The starting design is an antibody Fv, a pair of heavy-chain and light-chain variable domains, set against a muconolactone isomerase domain-containing protein from Mycobacteriales.

Target: MSTLTFLVNHIVERPAELDDHEWDNIVAREREIAAERIRRGMIAGLWRVPGRAANWGLWRVCSAEELHELLTSLPLARWSTFDVHLLARHPLMDPEDT

Starting design: VH: DVQLQESGPSLVKPSQTLSLTCSVTGDSISLGLYSWIRKFPGNRLEYMGYVNYEGNAYYNPSLKSRISITRDTSKNQYYLDLNSVTTEDTATYYCANGSGAYWGQGTLVTVSA VL: DIVLTQSPATLSVTPGNSVSLSCRASQSVNGELHWYQQKSHESPRLLIKAVSERVSGIPSRFSGSGSGTDFTLSINSVETEDFGMYFCQQNSSHPVTFGGGTKLEIK

Structure prediction before any mutation:
Amino acid sequence: MSTLTFLVNHIVERPAELDDHEWDNIVAREREIAAERIRRGMIAGLWRVPGRAANWGLWRVCSAEELHELLTSLPLARWSTFDVHLLARHPLMDPEDT
Amino acid sequence: DVQLQESGPSLVKPSQTLSLTCSVTGDSISLGLYSWIRKFPGNRLEYMGYVNYEGNAYYNPSLKSRISITRDTSKNQYYLDLNSVTTEDTATYYCANGSGAYWGQGTLVTVSA
Amino acid sequence: DIVLTQSPATLSVTPGNSVSLSCRASQSVNGELHWYQQKSHESPRLLIKAVSERVSGIPSRFSGSGSGTDFTLSINSVETEDFGMYFCQQNSSHPVTFGGGTKLEIK
């Protein structure tokens, strides 16, 4: 199954109406989902943006439609902004002939 | 397969500090919420508090002045300290993850002179 | 604190019959109502999360229902392994609270 590579900037803005307990539960649920997606190979890398409630994720999924469903189904999606960049394979990353 | 296991003394004298350790394997404690719960004689459960994925702790207000929950992510352990115990603190103490899917086997702590 | 009132306190049943356990909250728990089983000398076991979502590995004879402040755990055709304590728990509002429990015992 061929995959596409996306670089996704995920920015989270905590809503004022949720207290710390409610927020902790939602974030914990999101982290559990993200951990499973990492185990399945859908997320190949994940990095925090220093000083912000944001990360960069390297996603390997089968389609833009799949990525859309995966991002919008996250517990934090309604408080999130996603900037999505489709990436093409770079020839320098191909195996060299020997 | 996530596993949690409580360790610590089974007998504590009144006015002392009850200190327990939860050792976690199969998951990193930095990824979720980890809690302490106790069960009194008579089958009453009390949620004591939790430590979150950033290391911030939240406590049941009934225990706020006496309780501390901390963690050491390098050992994948988190801890309960309950100060100034009385015989009313006699209970079975459990550690559990935030979803309640995984619990330790529990440790009975008796507070007695 | 949200108070969870469980009834009955004790429920005697012949294996093969069906039962319903009640949990009533002092205020809305916004779908954060969970059910645990605890047998003698064992740790609590999560059965149902979020009112009605059965946890993986839990037999289909267990089901949860309810909304607002009134919730029910149903056990169709009780088996001998089902006897023990049952607790509801709310995770909607700090502090997390448990109900007083229902003891399910053989008639």

Residues are numbered sequentially along each chain, not by an antibody scheme. Every structure and binding outcome here is computed rather than measured.

The Fv sits on a helical stretch of the target. In CDR-H2, heavy-chain Tyr50, Asn52 and Tyr53 all hydrogen-bond to target Asp24, and Tyr58 to target Asp20. In CDR-H1, heavy-chain Leu33 lies against target Asp24 and Ala28, while the backbone of Ser30 bonds to target Arg31. From CDR-L3, light-chain Asn91 bonds to target His21 and Asn25, and light-chain His94 rests on His21. This design is the first running best.

## Trial 1: heavy-chain L33F+Y53G, light-chain V96M

Heavy-chain Leu33 touches target Asp24 and Ala28, and heavy-chain Tyr53 covers Asp24, Val27 and Arg31. Light-chain Val96 only grazes target His21. The predicted interface for this variant is far worse than that of the running best, and no reliable pose emerges. Glycine removes a broad contact surface while the other substitutions add bulk, but their effects cannot be separated.

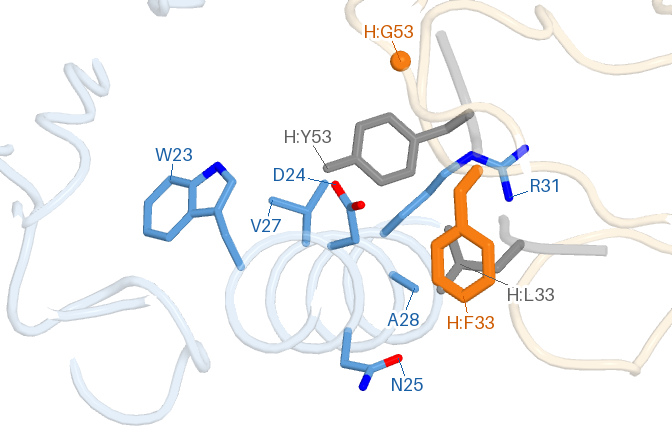
Heavy-chain L33F+Y53G near target Asp24, Val27, Ala28 and Arg31, with old side chains gray, new ones orange and target residues blue. In every panel, a dashed line is a polar contact in that particular model; the text follows the consensus of the predictions, so the two can differ.

## Trial 2: heavy-chain L33E

This time the leucine against target Asp24 and Ala28 changes alone. The L33E variant is predicted to be a weaker binder than the running best. It cannot be placed with confidence, perhaps because glutamate brings a negative charge beside Asp24 and makes a poor partner for the methyl group of Ala28.

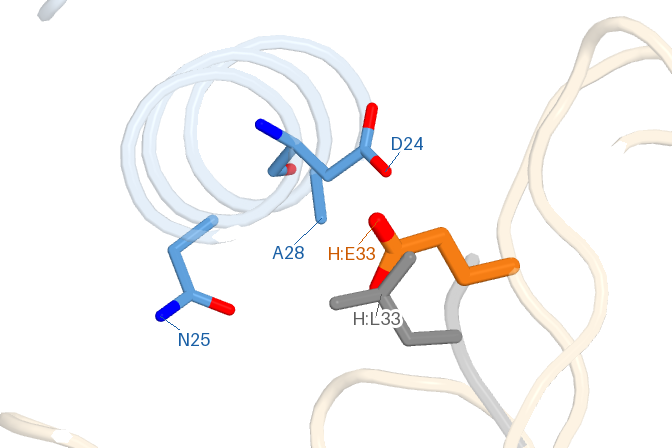
Heavy-chain L33E with target Asp24, Asn25 and Ala28.

## Trial 3: light-chain S92A

Ser92 in CDR-L3 makes only glancing contact with target His21 and Glu22. With S92A, the modelled association seems to hold. Alanine is just as peripheral, suggesting that the serine hydroxyl contributes little. The running best stays, as it does after any tie.

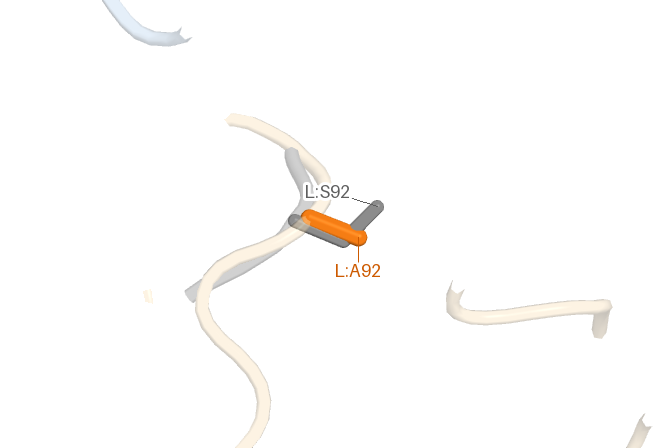
Light-chain S92A, with no target residue close enough to be drawn.

## Trial 4: heavy-chain Y53K, light-chain S92R+H94L

Heavy-chain Tyr53 spans target Asp24, Val27 and Arg31. Light-chain Ser92 brushes target His21 and Glu22, and light-chain His94 leans on His21. The variant's affinity is estimated to be far lower than that of the running best. No dependable pose results. Lysine could be repelled by target Arg31, though no single substitution can be blamed.

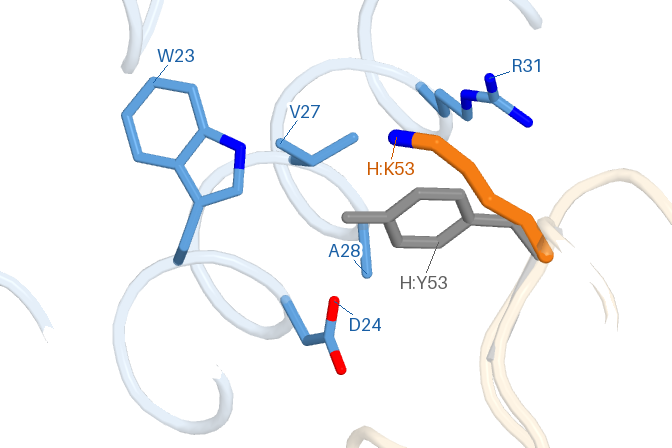
Heavy-chain Y53K, with the variant laid onto the earlier design's pose, near target Asp24, Val27 and Arg31.

## Trial 5: light-chain S93V

Ser93 lies at the fringe of the site, just reaching target His21. The predicted interface for S93V is about as good as that of the running best. Valine hardly reaches His21 either, so its nonpolar surface probably finds little to bury. Serine stays.

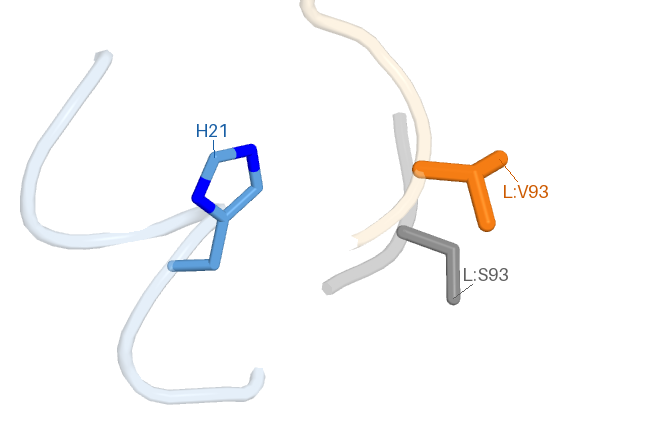
Light-chain S93V beside target His21.

## Trial 6: heavy-chain G32F

Gly32 in CDR-H1 has no side chain and no steady contact with the target. The G32F variant is predicted to be a stronger binder than the running best.

The new ring lies against target Arg31 and Glu32, and the backbone hydrogen bond to Arg31 passes from heavy-chain Ser30 to Leu31. Long charged side chains have nonpolar stems, and covering these with an aromatic ring plausibly explains the gain. G32F is carried forward.

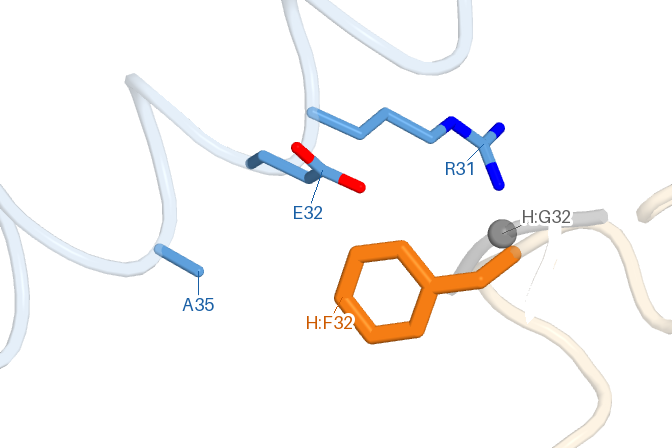
Heavy-chain G32F with target Arg31, Glu32 and Ala35.

## Trial 7: heavy-chain Y50L

Tyr50 both presses against target Asp24 and hydrogen-bonds to it. With Y50L, the modelled association seems to deteriorate.

Leucine loses Asp24 and merely skims target His21. Heavy-chain Tyr58 picks up a bond to Asp24, but heavy-chain Asn52 and Tyr53 stop packing on it, and light-chain Asn91 loses a bond to His21. The tyrosine's reach and hydroxyl appear to organize the surrounding contacts.

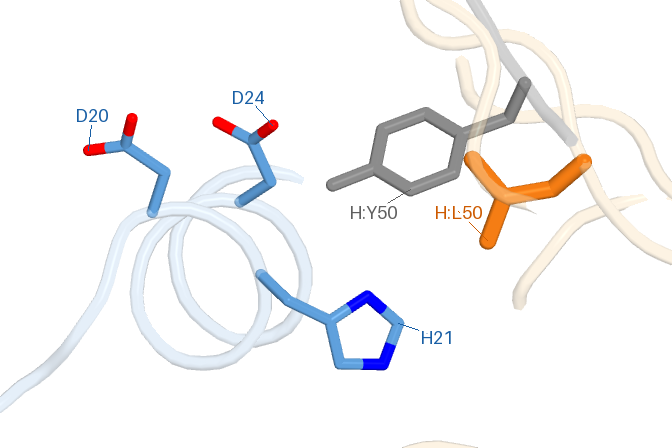
Heavy-chain Y50L with target Asp20, His21 and Asp24.

## Trial 8: heavy-chain Y53M, light-chain N91Y+S93H

Heavy-chain Tyr53 bonds to target Asp24 and covers Val27 and Arg31. Light-chain Asn91 bonds to target His21 and Asn25, while light-chain Ser93 grazes His21. The variant's affinity is estimated to be lower than that of the running best.

Met53 keeps Val27 and Arg31 but loses Asp24, Tyr91 retains only a backbone bond to Asn25, and His93 remains marginal. Lost polar contacts in either chain could be responsible.

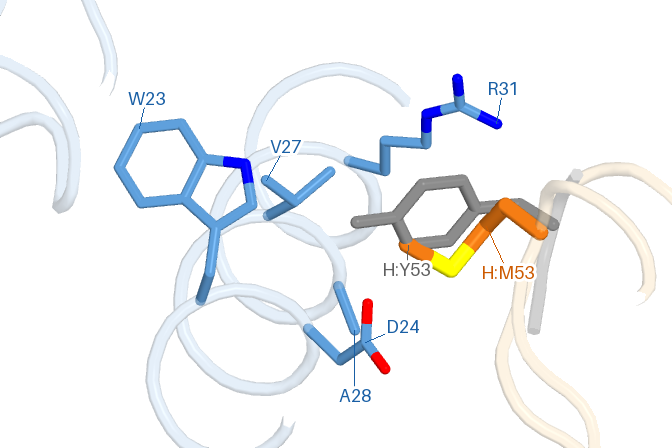
Heavy-chain Y53M with target Asp24, Val27 and Arg31.

## Trial 9: heavy-chain Y53Q

Here the tyrosine across target Asp24, Val27 and Arg31 changes alone. The predicted interface for Y53Q is roughly equal to that of the running best.

Glutamine touches only Arg31, and light-chain Asn91 loses bonds to target His21 and Asn25. New contacts may compensate: heavy-chain Asp27 forms a salt bridge with target Arg39, heavy-chain Phe32 reaches target Ala35, and heavy-chain Tyr50 bonds to His21. Tyrosine is retained.

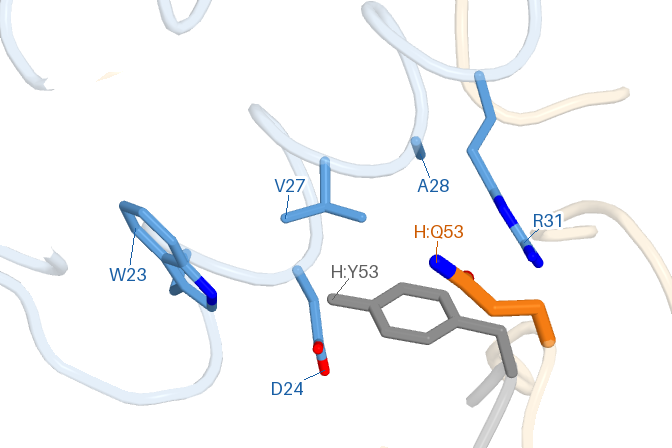
Heavy-chain Y53Q with target Asp24, Val27 and Arg31.

## Trial 10: heavy-chain Y53L

The same tyrosine, lying over target Asp24, Val27 and Arg31, now becomes leucine. The Y53L variant is predicted to be a much weaker binder than the running best, and its placement is uncertain. Since glutamine is tolerated, losing the ring is not the whole explanation. A branched, wholly nonpolar side chain may fit poorly between two charged target residues.

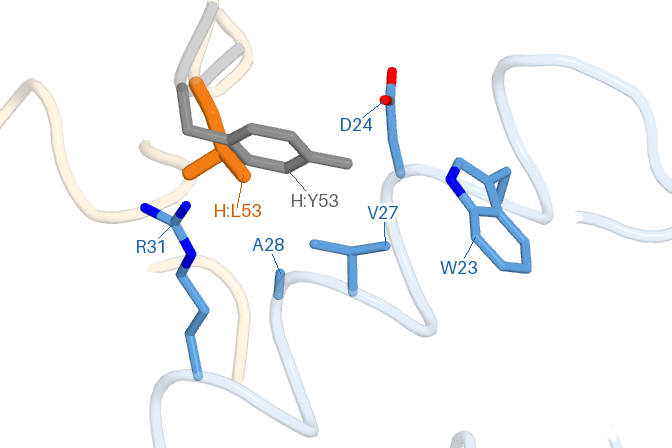
Heavy-chain Y53L with target Asp24, Val27 and Arg31.

## Trial 11: heavy-chain Y50T+N52H+Y53V

All three original residues contact target Asp24 and hydrogen-bond to it. With these substitutions, the modelled association seems to deteriorate sharply. No trustworthy pose remains. Replacing the whole cluster probably leaves the carboxylate without well-placed partners, although each substitution's share is unknown.

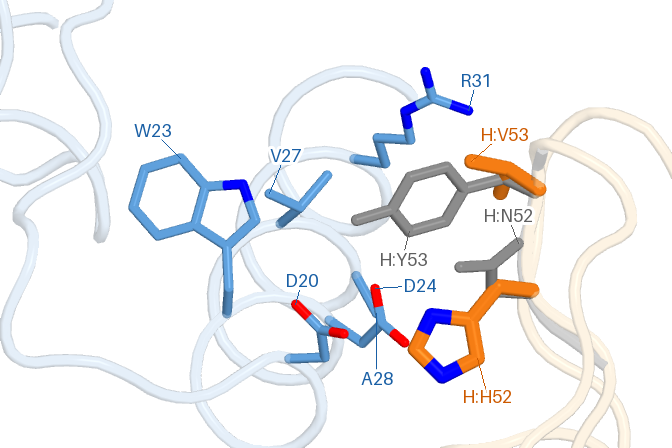
Heavy-chain N52H+Y53V, with the variant laid onto the earlier design's pose, near target Asp24, Val27 and Arg31.

## Trial 12: light-chain H94S

His94 in CDR-L3 rests against target His21. The H94S variant's affinity is estimated to be close to that of the running best. Serine still touches His21, so the imidazole ring seems dispensable. Heavy-chain Tyr53 stops packing on target Asp24 and light-chain Asn91 loses its backbone bond to target Asn25, at no evident cost. The substitution is not kept.

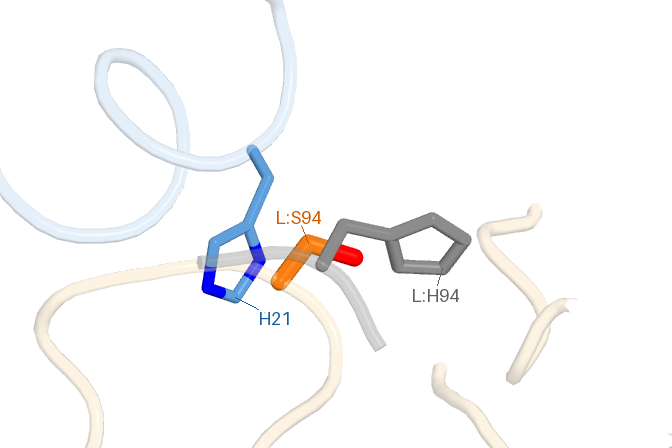
Light-chain H94S beside target His21.

## Trial 13: heavy-chain Y58R, light-chain N91D+V96S

Heavy-chain Tyr58 bonds to target Asp20, light-chain Asn91 bonds to target His21 and Asn25, and light-chain Val96 grazes His21. The predicted interface for this variant is better than that of the running best.

Arg58 forms salt bridges with target Asp20 and Asp24. Asp91 bonds to His21 and Asn25 through both side chain and backbone, while Ser96 makes no steady contact. Heavy-chain Tyr50 gains a bond to His21, and heavy-chain Ser99 loses one to target Glu32. A positive charge suits the two target aspartates, and a carboxylate is a good hydrogen-bond acceptor. Either may help, but neither is tested alone. All three substitutions are carried forward.

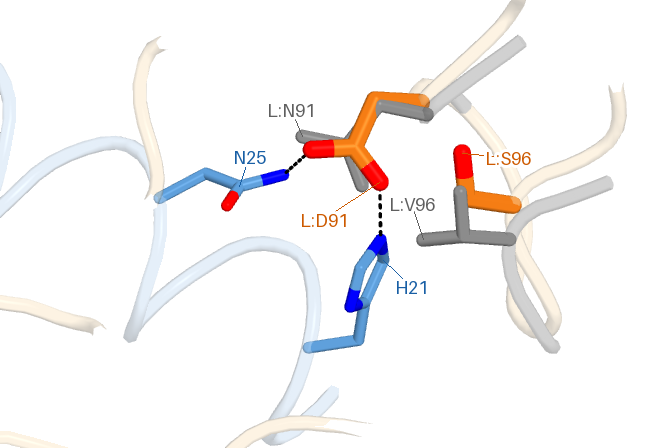
Light-chain N91D+V96S with target His21 and Asn25.

## Trial 14: heavy-chain S30V+L33V+Y53V

Ser30 just reaches target Arg31, Leu33 touches target Asp24 and Ala28, and Tyr53 spans Asp24, Val27 and Arg31. This variant is predicted to be a much weaker binder than the running best.

Val33 keeps only Ala28 and Val53 only Arg31. The backbone bond to Arg31 moves from heavy-chain Leu31 to Val30, and heavy-chain Phe32 slips off that arginine. Heavy-chain Glu54 gains salt bridges with target Arg31 and Arg48, which apparently cannot offset the lost packing.

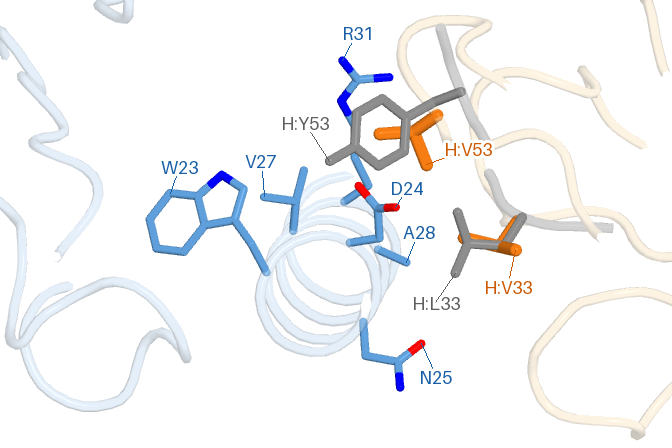
Heavy-chain L33V+Y53V with target Asp24, Val27, Ala28 and Arg31.

## Trial 15: heavy-chain N52M

Asn52 sits against target Asp24 and hydrogen-bonds to it. With N52M, the modelled association seems to deteriorate severely, leaving no credible pose. Methionine is longer and cannot donate a side-chain hydrogen bond, so it may both crowd the carboxylate and deprive it of a partner.

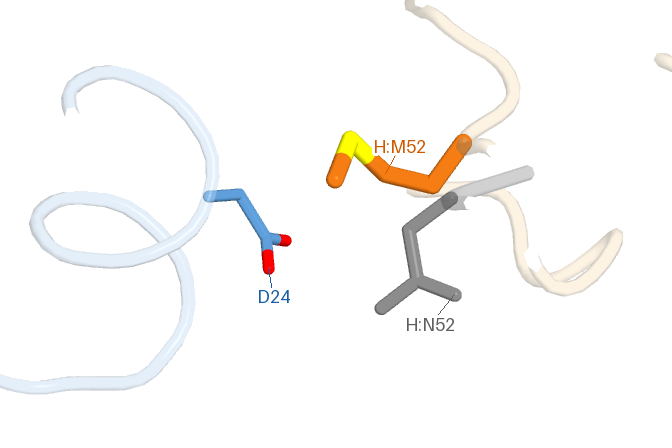
Heavy-chain N52M beside target Asp24.

## Trial 16: heavy-chain L31G

Leu31 binds target Arg31 through its backbone. The L31G variant's affinity is estimated to be lower than that of the running best.

That bond survives, and heavy-chain Asp27, Phe32 and Asn97 gain contacts with target Arg39, Ala35 and Glu32, respectively. Light-chain Asp91 loses its backbone bond to target His21. These shifts do not clearly explain the decline, though glycine may make the loop too flexible.

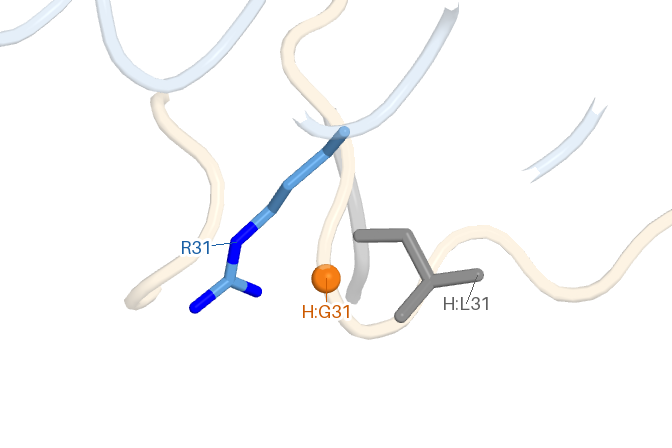
Heavy-chain L31G beside target Arg31.

## Trial 17: light-chain H94L

His94 lies against target His21, and this time leucine replaces it with no accompanying change. The predicted interface for H94L is better than that of the running best.

Leucine keeps the His21 contact, and heavy-chain Leu33 now also touches target Asn25. With serine and histidine about equal here, leucine's nonpolar surface may simply cover the target's ring better. H94L is kept. It also appears in the much weaker prediction of trial 4, a reminder that a combination says little about each member.

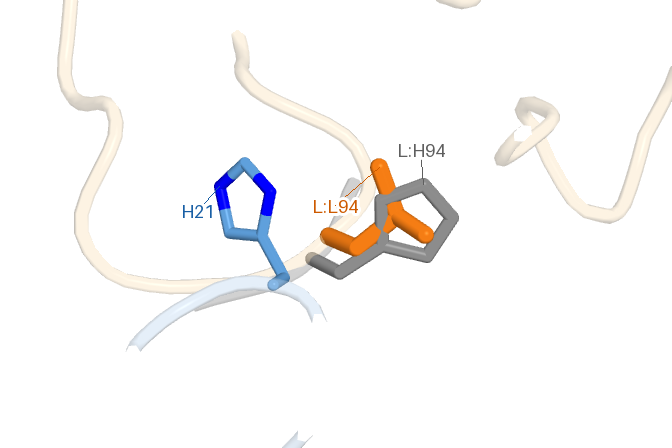
Light-chain H94L beside target His21.

## What this target wants

The overall best design carries heavy-chain G32F+Y58R and light-chain N91D+H94L+V96S. It has a confidently modelled interface and is predicted to bind far better than the starting design.

Final design: VH: DVQLQESGPSLVKPSQTLSLTCSVTGDSISLFLYSWIRKFPGNRLEYMGYVNYEGNARYNPSLKSRISITRDTSKNQYYLDLNSVTTEDTATYYCANGSGAYWGQGTLVTVSA VL: DIVLTQSPATLSVTPGNSVSLSCRASQSVNGELHWYQQKSHESPRLLIKAVSERVSGIPSRFSGSGSGTDFTLSINSVETEDFGMYFCQQDSSLPSTFGGGTKLEIK

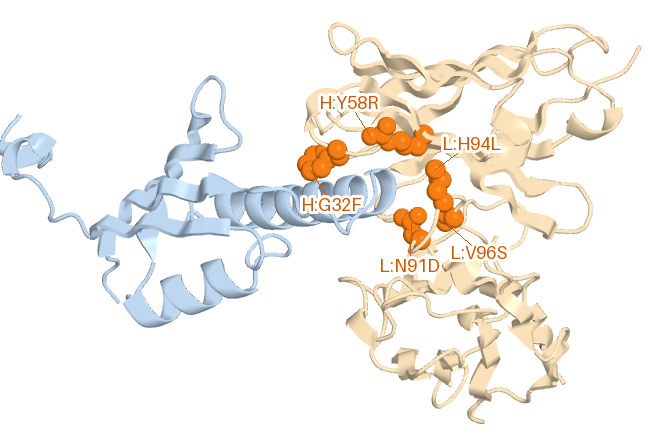
The whole final complex, with the target pale blue, the binder pale orange and side chains that differ from the start as orange spheres.

The predictions favor polar partners around target Asp24: tyrosine at heavy-chain 50 and asparagine at 52, both hydrogen-bonding to it. Heavy-chain Arg58 adds a salt bridge and lies against target Asp20.

Farther along the helical surface, they favor packing: leucine at heavy-chain 33 over target Ala28, an aromatic ring at heavy-chain 32 over target Arg31 and Glu32, and tyrosine at heavy-chain 53, where glutamine is also tolerated.

At target His21 and Asn25, they favor a small hydrogen-bonding residue at light-chain 91, with leucine at light-chain 94. Asp91 and Ser96 in the light chain and Arg58 in the heavy chain are supported only as a set. Light-chain 92 and 93 accept the small substitutions tried alone, without gain.

The predictions argue against nonpolar replacements at heavy-chain 50 and 52, leucine at 53, a negative charge at 33 and glycine at 31. They favor preserving the hydrogen bonds around target Asp24 while adding close-fitting contacts on either side.